Engineer: The target is a DUF1476 domain-containing protein from Kiloniella, and the binder is an antibody Fv, numbered sequentially along its heavy (H:) and light (L:) chains.

Target: MTTAFNELEKAHENKFQHDLELQFRAKARRNHMVGLWAAELLGLKNGEAHRYAEELVGLHIKDTGWQQIHQRILSDFSHRGVQKSAHQIERTIHELMAEADYQIRNA

Starting binder: VH: EVQLQQSGPELEKPGASVKISCKASGYTFTYFLMNWVKQSNGKSLEWIGNIFPGDDDTSYNQKFKGRATLTVDKSSSTAYMQLKSLTSEDSAVYYCARLKFLDFTLDYWGQGTTLTVSS VL: DIQMTQSPASLSASVGETVTITCRASKNIDKFLAWYQQKQGKSPQLLVYNANNLAEGVPSRFSGSGSGTQFSLKINSLQPEDFGSYYCQHNKKYKSTFGGGTKLEIK

Modelled complex:
């Protein structure tokens, strides 16, 4: 009885930590995909595009939300004359979140 | 091109402190975690901790907590690892290595810094 | 905490042989495992990420496999430049865990 409770409690904590890990990895993947999308519109190619995407992944590491990458992309688009509204960027971020979560959980 | 250039070899006495540097170039320093790894006897790899240069947030292996201190200088894109209360067991090669968050891999490593602690 | 158990600790092989190195995680880590190669006197270098993806520039004679708790690195048709040490690693946002390493020596 006591051993079974201890094993159940450990199993619940392991699942919670595993879910947090998956969530963090899914957000990193989302930011990378959003970054590649934005890099294409900014005219960045090959290695430059990948470096831009990796920076967006790094930018998010401490932020709890998508808003920081949204602001970065909006600023970069404004500087390069890319014609995408704040709403369009937000929509892409949310659409790619769903895809990233699917990829991480079904890898 | 991403490069991590570490400071040169160190020779110290037991009880002393050492500070090893790792200068980063070729990428935006504040967007990647910097990790520190100890290699003993040319084989064992042991994670010391990491620091996020963007906000100075640190995490440490419990084994090194209280003895290791990780810092950065954003203006020079340089990470530092200080290790105090040295013993002969601290004799090792120390590496800095950048974390790539997409894959959670250490994709670029410094050349290593050899520390010798002898009486 | 997750522990990584790597085997064998050392092995000897001839050029042209095929070798397999294994790594076991104490808990399920999905496919979140990397392999590093360290040649004599050099820093470790990334070889495989996410269990079975080759890092850029890595020859196709290397292959990684596994998921969950059991992982393998296979090196087909060993070349002189393949001798050195190999490490598996599982890395979380704020924690990194290495296997004990495998020294691959020329017979």
């Amino acid at each position: 009885m006591t051993t079974a409770f201890n094993e159940l409690e450990k199993a619940h904590e392991n699942k919670f930590q595993h879910d947090l890990e998956l969530q963090f990895r899914a957000k990193a993947r989302r930011n990378h995909m959003v970054g590649l999308w934005a890099a294409e519109l900014l005219g960045l190619k090959n290695g430059e595009a990948h470096r831009y995407a990796e920076e967006l992944v790094g930018l998010h590491i401490k932020d709890t939300g998508w808003q920081q990458i949204h602001q970065r992309i909006l600023s970069d688009f404004s500087h390069r004359g890319v014609q995408k509204s704040a709403h369009q960027i937000e929509r892409t971020i949310h659409e790619l979140m769903a895809e990233a979560d699917y990829q991480i959980r079904n890898a | 091109e991403v490069q991590l250039q570490q400071s040169g070899p160190e020779l110290e006495k037991p009880g002393a402190s050492v500070k090893i540097s790792c200068k980063a170039s070729g990428y935006t320093f504040t967007y990647f975690l910097m990790n520190w790894v100890k290699q003993s006897n040319g084989k064992s790899l042991e994670w010391i901790g990491n620091i996020f240069p963007g906000d100075d947030d640190t995490s440490y292996n419990q084994k090194f907590k209280g003895r290791a201190t990780l810092t950065v200088d954003k203006s020079s894109s340089t990470a530092y690892m200080q290790l105090k209360s040295l013993t002969s067991e601290d004799s090792a090669v120390y590496y800095c290595a950048r974390l790539k968050f997409l894959d959670f891999t250490l994709d670029y490593w410094g050349q290593g810094t050899t520390l010798t602690v002898s009486s | 905490d997750i522990q990584m158990t790597q085997s064998p600790a050392s092995l000897s092989a001839s050029v042209g042989e095929t070798v397999t190195i294994t790594c076991r995680a104490s808990k399920n880590i999905d496919k979140f495992l990397a392999w590093y190669q360290q040649k004599q006197g050099k820093s470790p270098q990334l070889l495989v990420y996410n269990a079975n993806n080759l890092a850029e520039g890595v020859p196709s004679r290397f292959s990684g496999s596994g998921s969950g708790t059991q992982f393998s690195l296979k090196i087909n048709s060993l070349q002189p430049e393949d001798f050195g040490s190999y490490y598996c690693q599982h890395n979380k946002k704020y924690k990194s865990t290495f296997g004990g390493g495998t020294k691959l020596e020329i017979k």

Analyst: All structures and outcomes here are model predictions, so experiments could show something different.

Engineer: Give me a call on H: phenylalanine 52 to isoleucine with L: asparagine 91 to tyrosine: keep, cut, or indifferent?

Analyst: Indifferent; predicted binding is flat, so the starting design stays the template. In CDR-H2, H:Ile52 still lies against target Ile61 but loses Lys62. In CDR-L3, L:Tyr91 retains the backbone hydrogen bond to target Arg25, which needs no particular side chain.

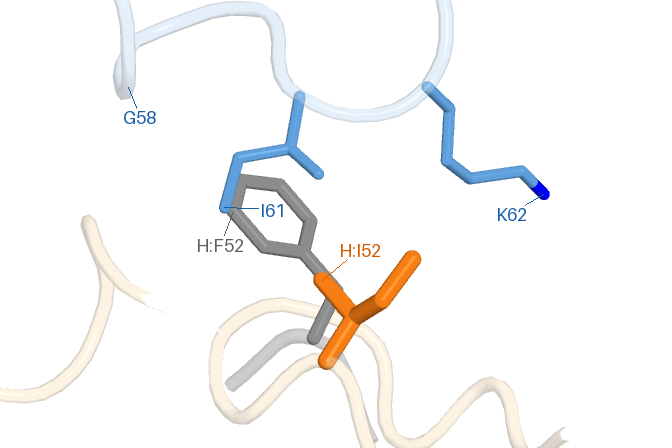
H: phenylalanine 52 to isoleucine by target Ile61 and Lys62, with the old side chain gray, the new orange and the target blue. These views use one predicted model apiece and draw its polar contacts as dashes; the discussion ignores those that don't recur across predictions.

Engineer: Does the variant with H: threonine 28 to isoleucine and H: phenylalanine 104 to tryptophan hold the target more tightly?

Analyst: Seemingly not; its predicted grip loosens. In CDR-H1, H:Ile28 touches target Glu55 but lacks threonine's hydroxyl for the hydrogen bond. In CDR-H3, the bulkier H:Trp104 keeps target Phe24 but no longer rests against Arg25. Either change could be responsible.

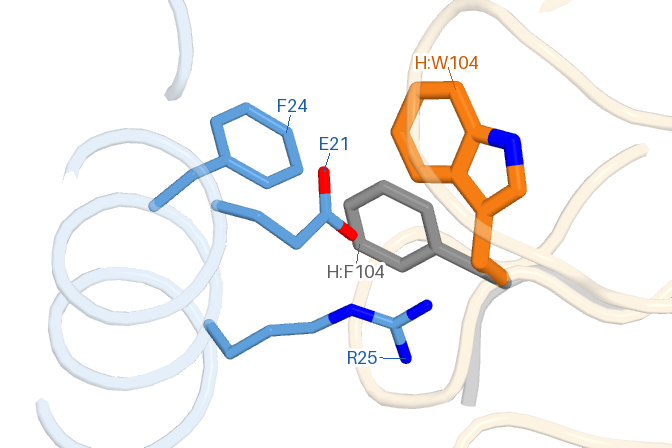
H: phenylalanine 104 to tryptophan by target Phe24 and Arg25.

Engineer: True or false: L: phenylalanine 32 to glutamine with L: asparagine 50 to arginine would boost affinity.

Analyst: False; predicted affinity drops sharply, and no reliable binding position emerges. In the template, CDR-L1's L:Phe32 lies against target Leu22 and Arg25, while CDR-L2's L:Asn50 grazes Arg29. Losing the ring or bringing two positive charges together could explain it.

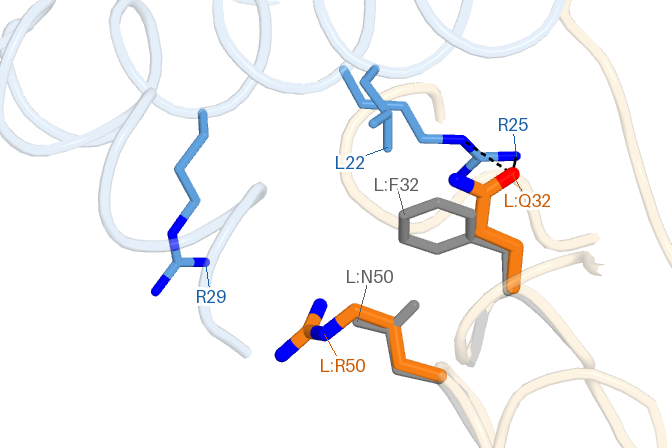
L: phenylalanine 32 to glutamine and L: asparagine 50 to arginine by target Leu22, Arg25 and Arg29.

Engineer: Your call on L: lysine 31 to glutamate with L: lysine 92 to arginine?

Analyst: Indifferent; modelled binding holds level, and the template stays. L:Glu31 gives up a faint contact with target Ala107, while L:Arg92 settles more closely against Glu21. Both lysines look peripheral.

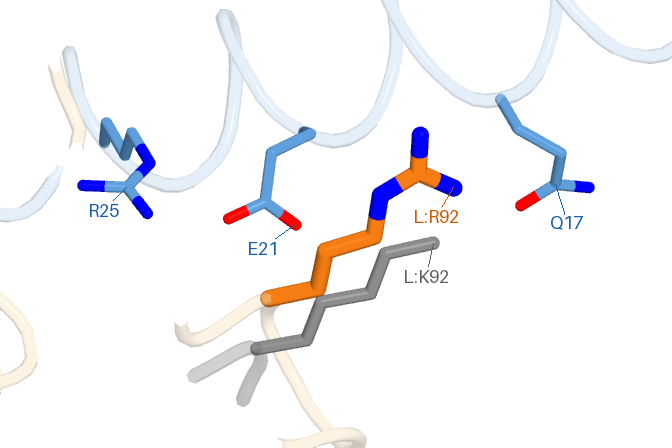
L: lysine 92 to arginine by target Glu21 and Arg25.

Engineer: Do H: aspartate 55 to phenylalanine and L: lysine 92 to glycine tighten the hold?

Analyst: Seemingly not; the predicted grip stays similar, so neither is kept. H:Phe55 leans on target Lys62 as the aspartate does, plausibly suiting lysine's hydrocarbon stem. L:Gly92, like the lysine before it, only brushes target Glu21.

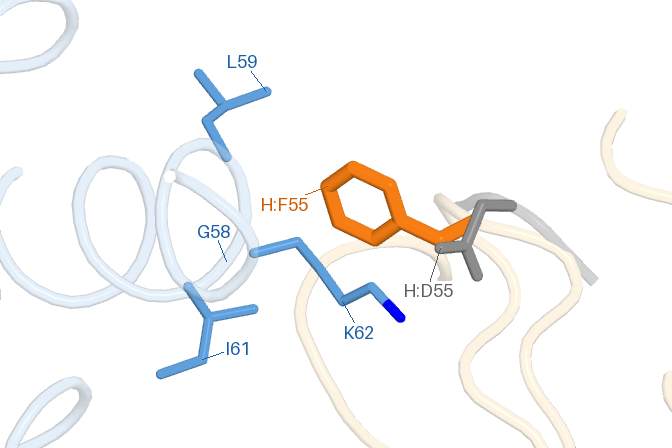
H: aspartate 55 to phenylalanine by target Ile61 and Lys62, with the old binder laid onto the new pose.

Engineer: True or false: H: aspartate 57 to glycine with L: phenylalanine 32 to leucine would raise affinity.

Analyst: False; predicted affinity falls steeply, with no dependable placement on the target. Glycine cannot form H:Asp57's salt bridge to target Lys62, and leucine lacks the flat face L:Phe32 offers Leu22 and Arg25. Both variants lacking that ring fare badly, though each carries another replacement.

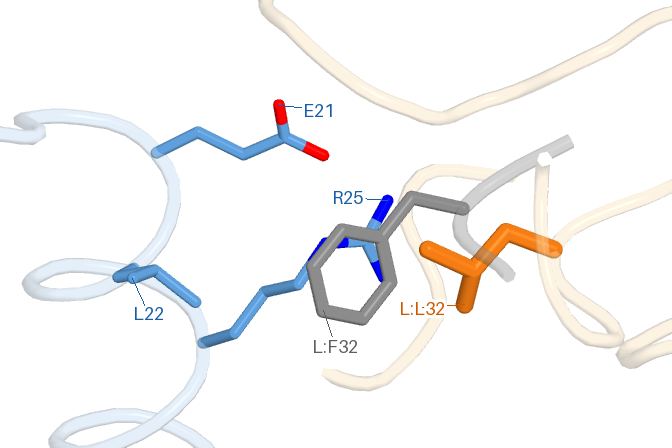
L: phenylalanine 32 to leucine by target Leu22 and Arg25.

Engineer: Keep, cut, or indifferent on H: glycine 54 to leucine with L: lysine 93 to tyrosine?

Analyst: Keep; predicted binding improves, and this becomes the template. H:Leu54 reaches target Leu59 from a position that had no stable contact. L:Tyr93 retains target Phe24 and trades Ile61, including a hydrogen bond to its backbone, for Lys62. Added hydrophobic contact may help, as may removing a positive charge near Lys62; the credit cannot be divided.

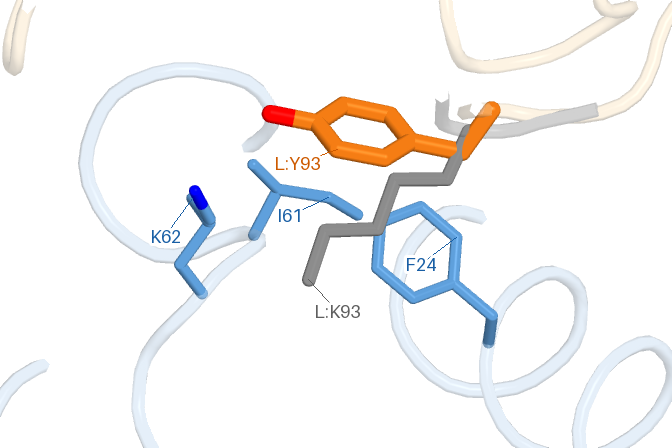
L: lysine 93 to tyrosine by target Phe24, Ile61 and Lys62.

Engineer: Does the variant with L: asparagine 91 to histidine and L: tyrosine 94 to isoleucine hold on more tightly?

Analyst: Seemingly not; its modelled grip loosens greatly. L:His91 preserves the backbone bond to target Arg25, and L:Ile94 gains contact with Phe24. But the binder shifts: L:Tyr93 leaves target Phe24 and Lys62, and L:Phe32 leaves Leu22. The new contact may come at its neighbors' expense.

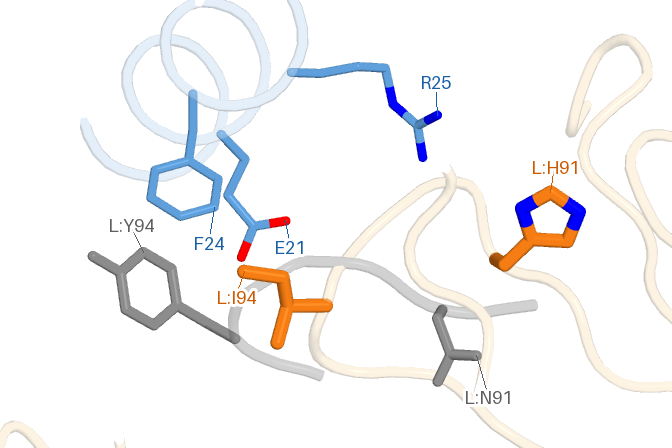
L: asparagine 91 to histidine and L: tyrosine 94 to isoleucine by target Phe24 and Arg25, with the old binder laid onto the new pose.

Engineer: True or false: H: aspartate 57 to serine with L: tyrosine 94 to asparagine would boost affinity.

Analyst: False; predicted affinity stays level, and the template stands. H:Ser57 replaces the salt bridge to target Lys62 with a hydrogen bond, which apparently suffices here. Neither L:Tyr94 nor L:Asn94 makes lasting contact.

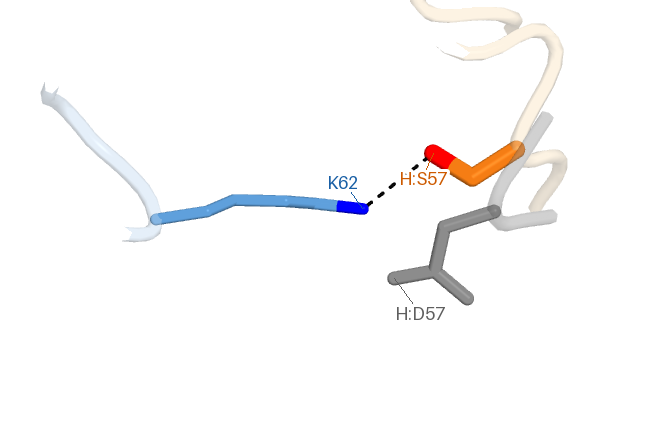
H: aspartate 57 to serine by target Lys62.

Engineer: What's the call on H: phenylalanine 52 to lysine with H: leucine 102 to threonine?

Analyst: Cut; predicted binding worsens greatly. H:Lys52 loses the ring's packing against target Ile61 and Lys62, and brings a like charge near the latter. In CDR-H3, the shorter H:Thr102 keeps target His32 but loses Arg29. The binder shifts, and H:Asp55's salt bridge to Lys62, present in this template, breaks.

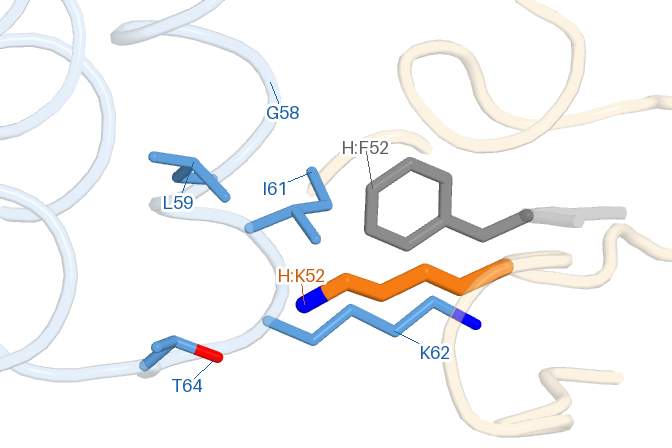
H: phenylalanine 52 to lysine by target Gly58, Leu59, Ile61 and Lys62.

Engineer: Is the hold tighter with H: threonine 28 to glutamate and H: phenylalanine 101 to glutamate?

Analyst: Seemingly not; the computed grip is far looser. H:Glu28 forfeits the hydrogen bond to target Glu55, now a like charge. H:Phe101 covers target Val57, Gly58 and Ile61, whereas H:Glu101 hydrogen-bonds to His60 instead, probably poor compensation for leaving that nonpolar patch.

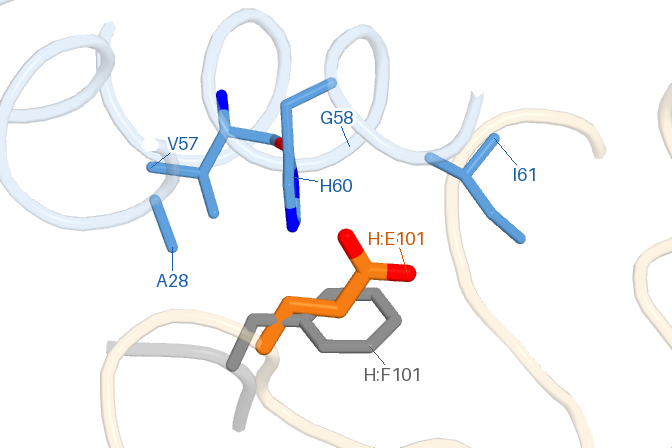
H: phenylalanine 101 to glutamate by target Val57, Gly58, His60 and Ile61.

Engineer: True or false: H: aspartate 57 to glutamine with L: lysine 31 to arginine would increase affinity.

Analyst: False; expected affinity goes far down. The longer, neutral H:Gln57 loses target Lys62, and L:Arg31 only skims Ala107, which the lysine lies against in this template. The binder moves, also breaking H:Asp55's bridge. Unlike serine, glutamine supplies no substitute bond, which may matter.

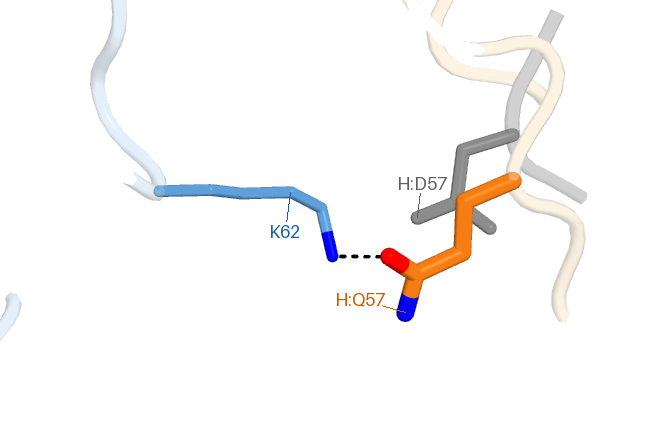
H: aspartate 57 to glutamine by target Lys62.

Engineer: Give me a call on H: phenylalanine 52 to methionine with H: aspartate 55 to isoleucine.

Analyst: Cut; modelled binding is much worse. Both new side chains touch target Ile61, but neither holds Lys62, and the salt bridges from H:Asp55 and H:Asp57 both disappear. Earlier replacements at these positions are tolerated separately, with H:Asp57's bridge intact, so the trouble may be abandoning Lys62.

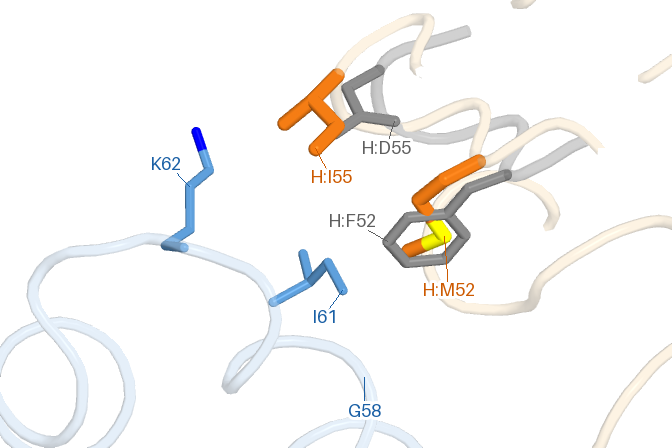
H: phenylalanine 52 to methionine and H: aspartate 55 to isoleucine by target Ile61 and Lys62.

Engineer: Does the variant with H: phenylalanine 29 to isoleucine and H: lysine 100 to glutamine hold on more tightly?

Analyst: Seemingly yes; its predicted grip tightens, making it the template. H:Ile29, like the phenylalanine, has no stable target contact, and H:Gln100 actually gives up a salt bridge to target Glu54. Elsewhere, H:Asp103 bridges to target Arg29, H:Phe52 gains Gly58, and L:Asp30 nestles against His18. The benefit may be indirect; the replaced residues' own contacts don't explain it.

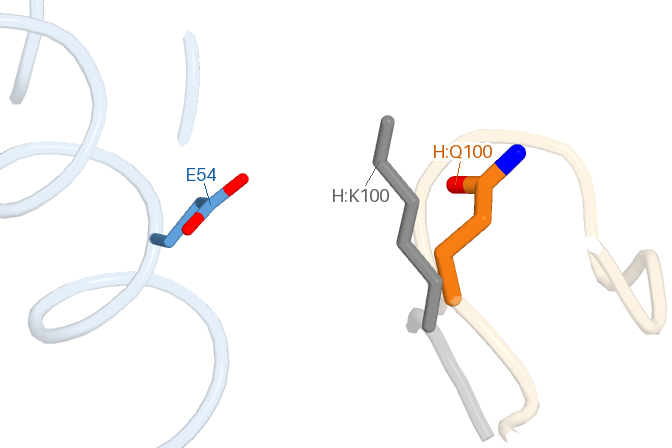
H: lysine 100 to glutamine by target Glu54.

Engineer: True or false: H: phenylalanine 52 to glutamine with H: leucine 54 to valine would boost affinity.

Analyst: False; predicted affinity plunges. H:Gln52 keeps target Ile61 but loses Gly58 and Lys62, while H:Val54 seems too short to reach Leu59. Lys62 also loses its bonds with H:Asp57 and L:Tyr93, suggesting that this loop's hydrophobic packing supports the polar contacts.

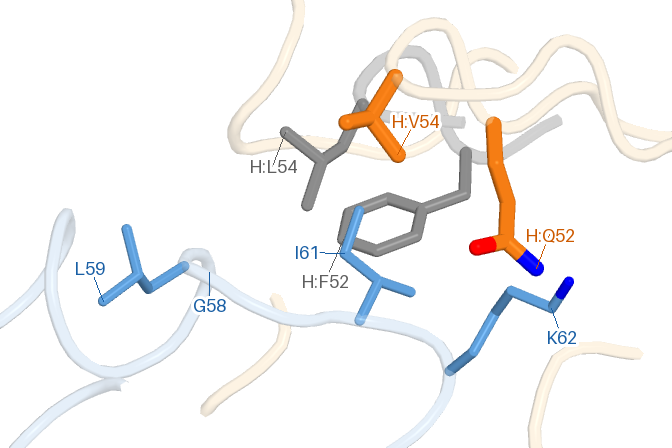
H: phenylalanine 52 to glutamine and H: leucine 54 to valine by target Gly58, Leu59, Ile61 and Lys62.

Engineer: Keep, cut, or indifferent on H: phenylalanine 101 to glutamine with H: leucine 102 to glycine?

Analyst: Cut; computed binding worsens sharply. Of the ring's partners in this template, target Phe24, Val57 and Ile61, H:Gln101 retains only the last. H:Gly102 loses target His32 and scarcely reaches Arg29, whose bridge to H:Asp103 also goes. CDR-H3 appears to need its nonpolar bulk.

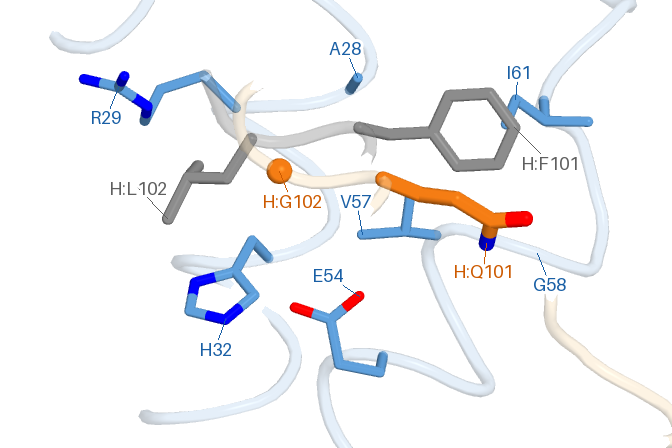
H: phenylalanine 101 to glutamine and H: leucine 102 to glycine by target Arg29, His32, Val57 and Ile61.

Engineer: Do H: aspartate 57 to asparagine and L: asparagine 28 to threonine give a tighter hold?

Analyst: Seemingly not; the predicted grip is much weaker. H:Asn57 has aspartate's shape without its charge and loses target Lys62. L:Thr28 drops only a glancing contact with target His18. H:Tyr31 and H:Leu54 also leave target Leu59. The lost bridge is the likelier cause, though it isn't isolated.

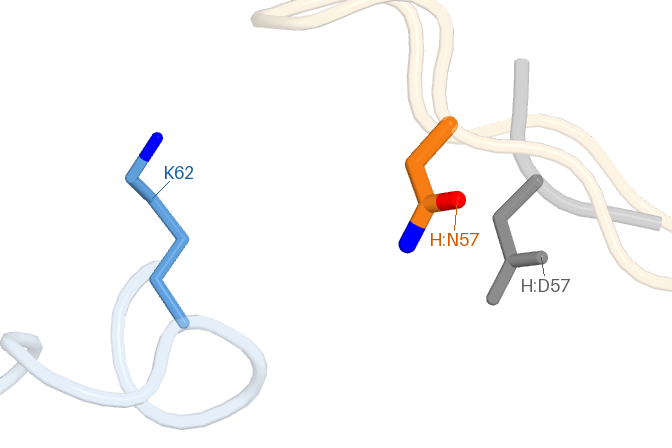
H: aspartate 57 to asparagine by target Lys62.

Engineer: Which design is best overall?

Analyst: The current template, which is predicted to bind far better than the start. It carries H: phenylalanine 29 to isoleucine, H: glycine 54 to leucine, H: lysine 100 to glutamine and L: lysine 93 to tyrosine.

Final binder: VH: EVQLQQSGPELEKPGASVKISCKASGYTITYFLMNWVKQSNGKSLEWIGNIFPLDDDTSYNQKFKGRATLTVDKSSSTAYMQLKSLTSEDSAVYYCARLQFLDFTLDYWGQGTTLTVSS VL: DIQMTQSPASLSASVGETVTITCRASKNIDKFLAWYQQKQGKSPQLLVYNANNLAEGVPSRFSGSGSGTQFSLKINSLQPEDFGSYYCQHNKYYKSTFGGGTKLEIK

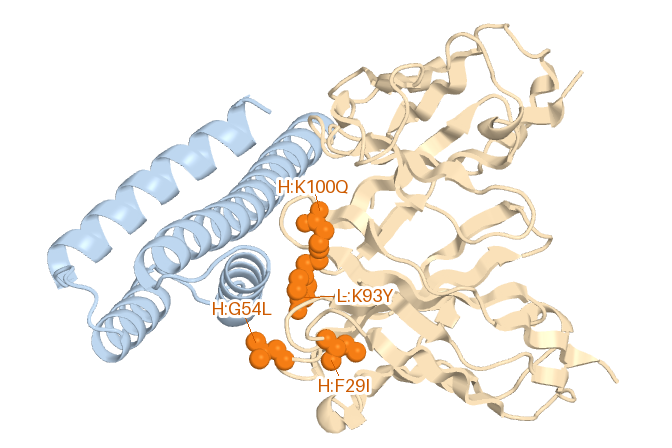
The whole final complex, with the target pale blue, the binder pale orange and side chains that differ from the start as orange spheres.

Engineer: What does this target want from a binder?

Analyst: The predictions favor broad hydrophobic packing with well-placed polar partners, though paired replacements leave individual contributions uncertain. Around target Val57 to Ile61, they favor rings at H:Tyr31, H:Phe52 and H:Phe101, plus the reach of H:Leu54. Target Lys62 is served by H:Asp55, H:Asp57 and L:Tyr93; serine is tolerated at H:57, where it still bonds to that lysine.

Along the target helix bearing Leu22, Phe24 and Arg25, they favor aromatic side chains at L:Phe32, L:Tyr93 and H:Phe104. H:Leu102 covers target Arg29 and His32, with H:Asp103 supplying a countercharge to the arginine.

The models argue against polar replacements at H:52 and H:101, shortening H:Leu54 or H:Leu102, removing L:Phe32's ring, and leaving target Lys62 without a partner at H:57. The salt bridge to target Glu54, by contrast, appears dispensable.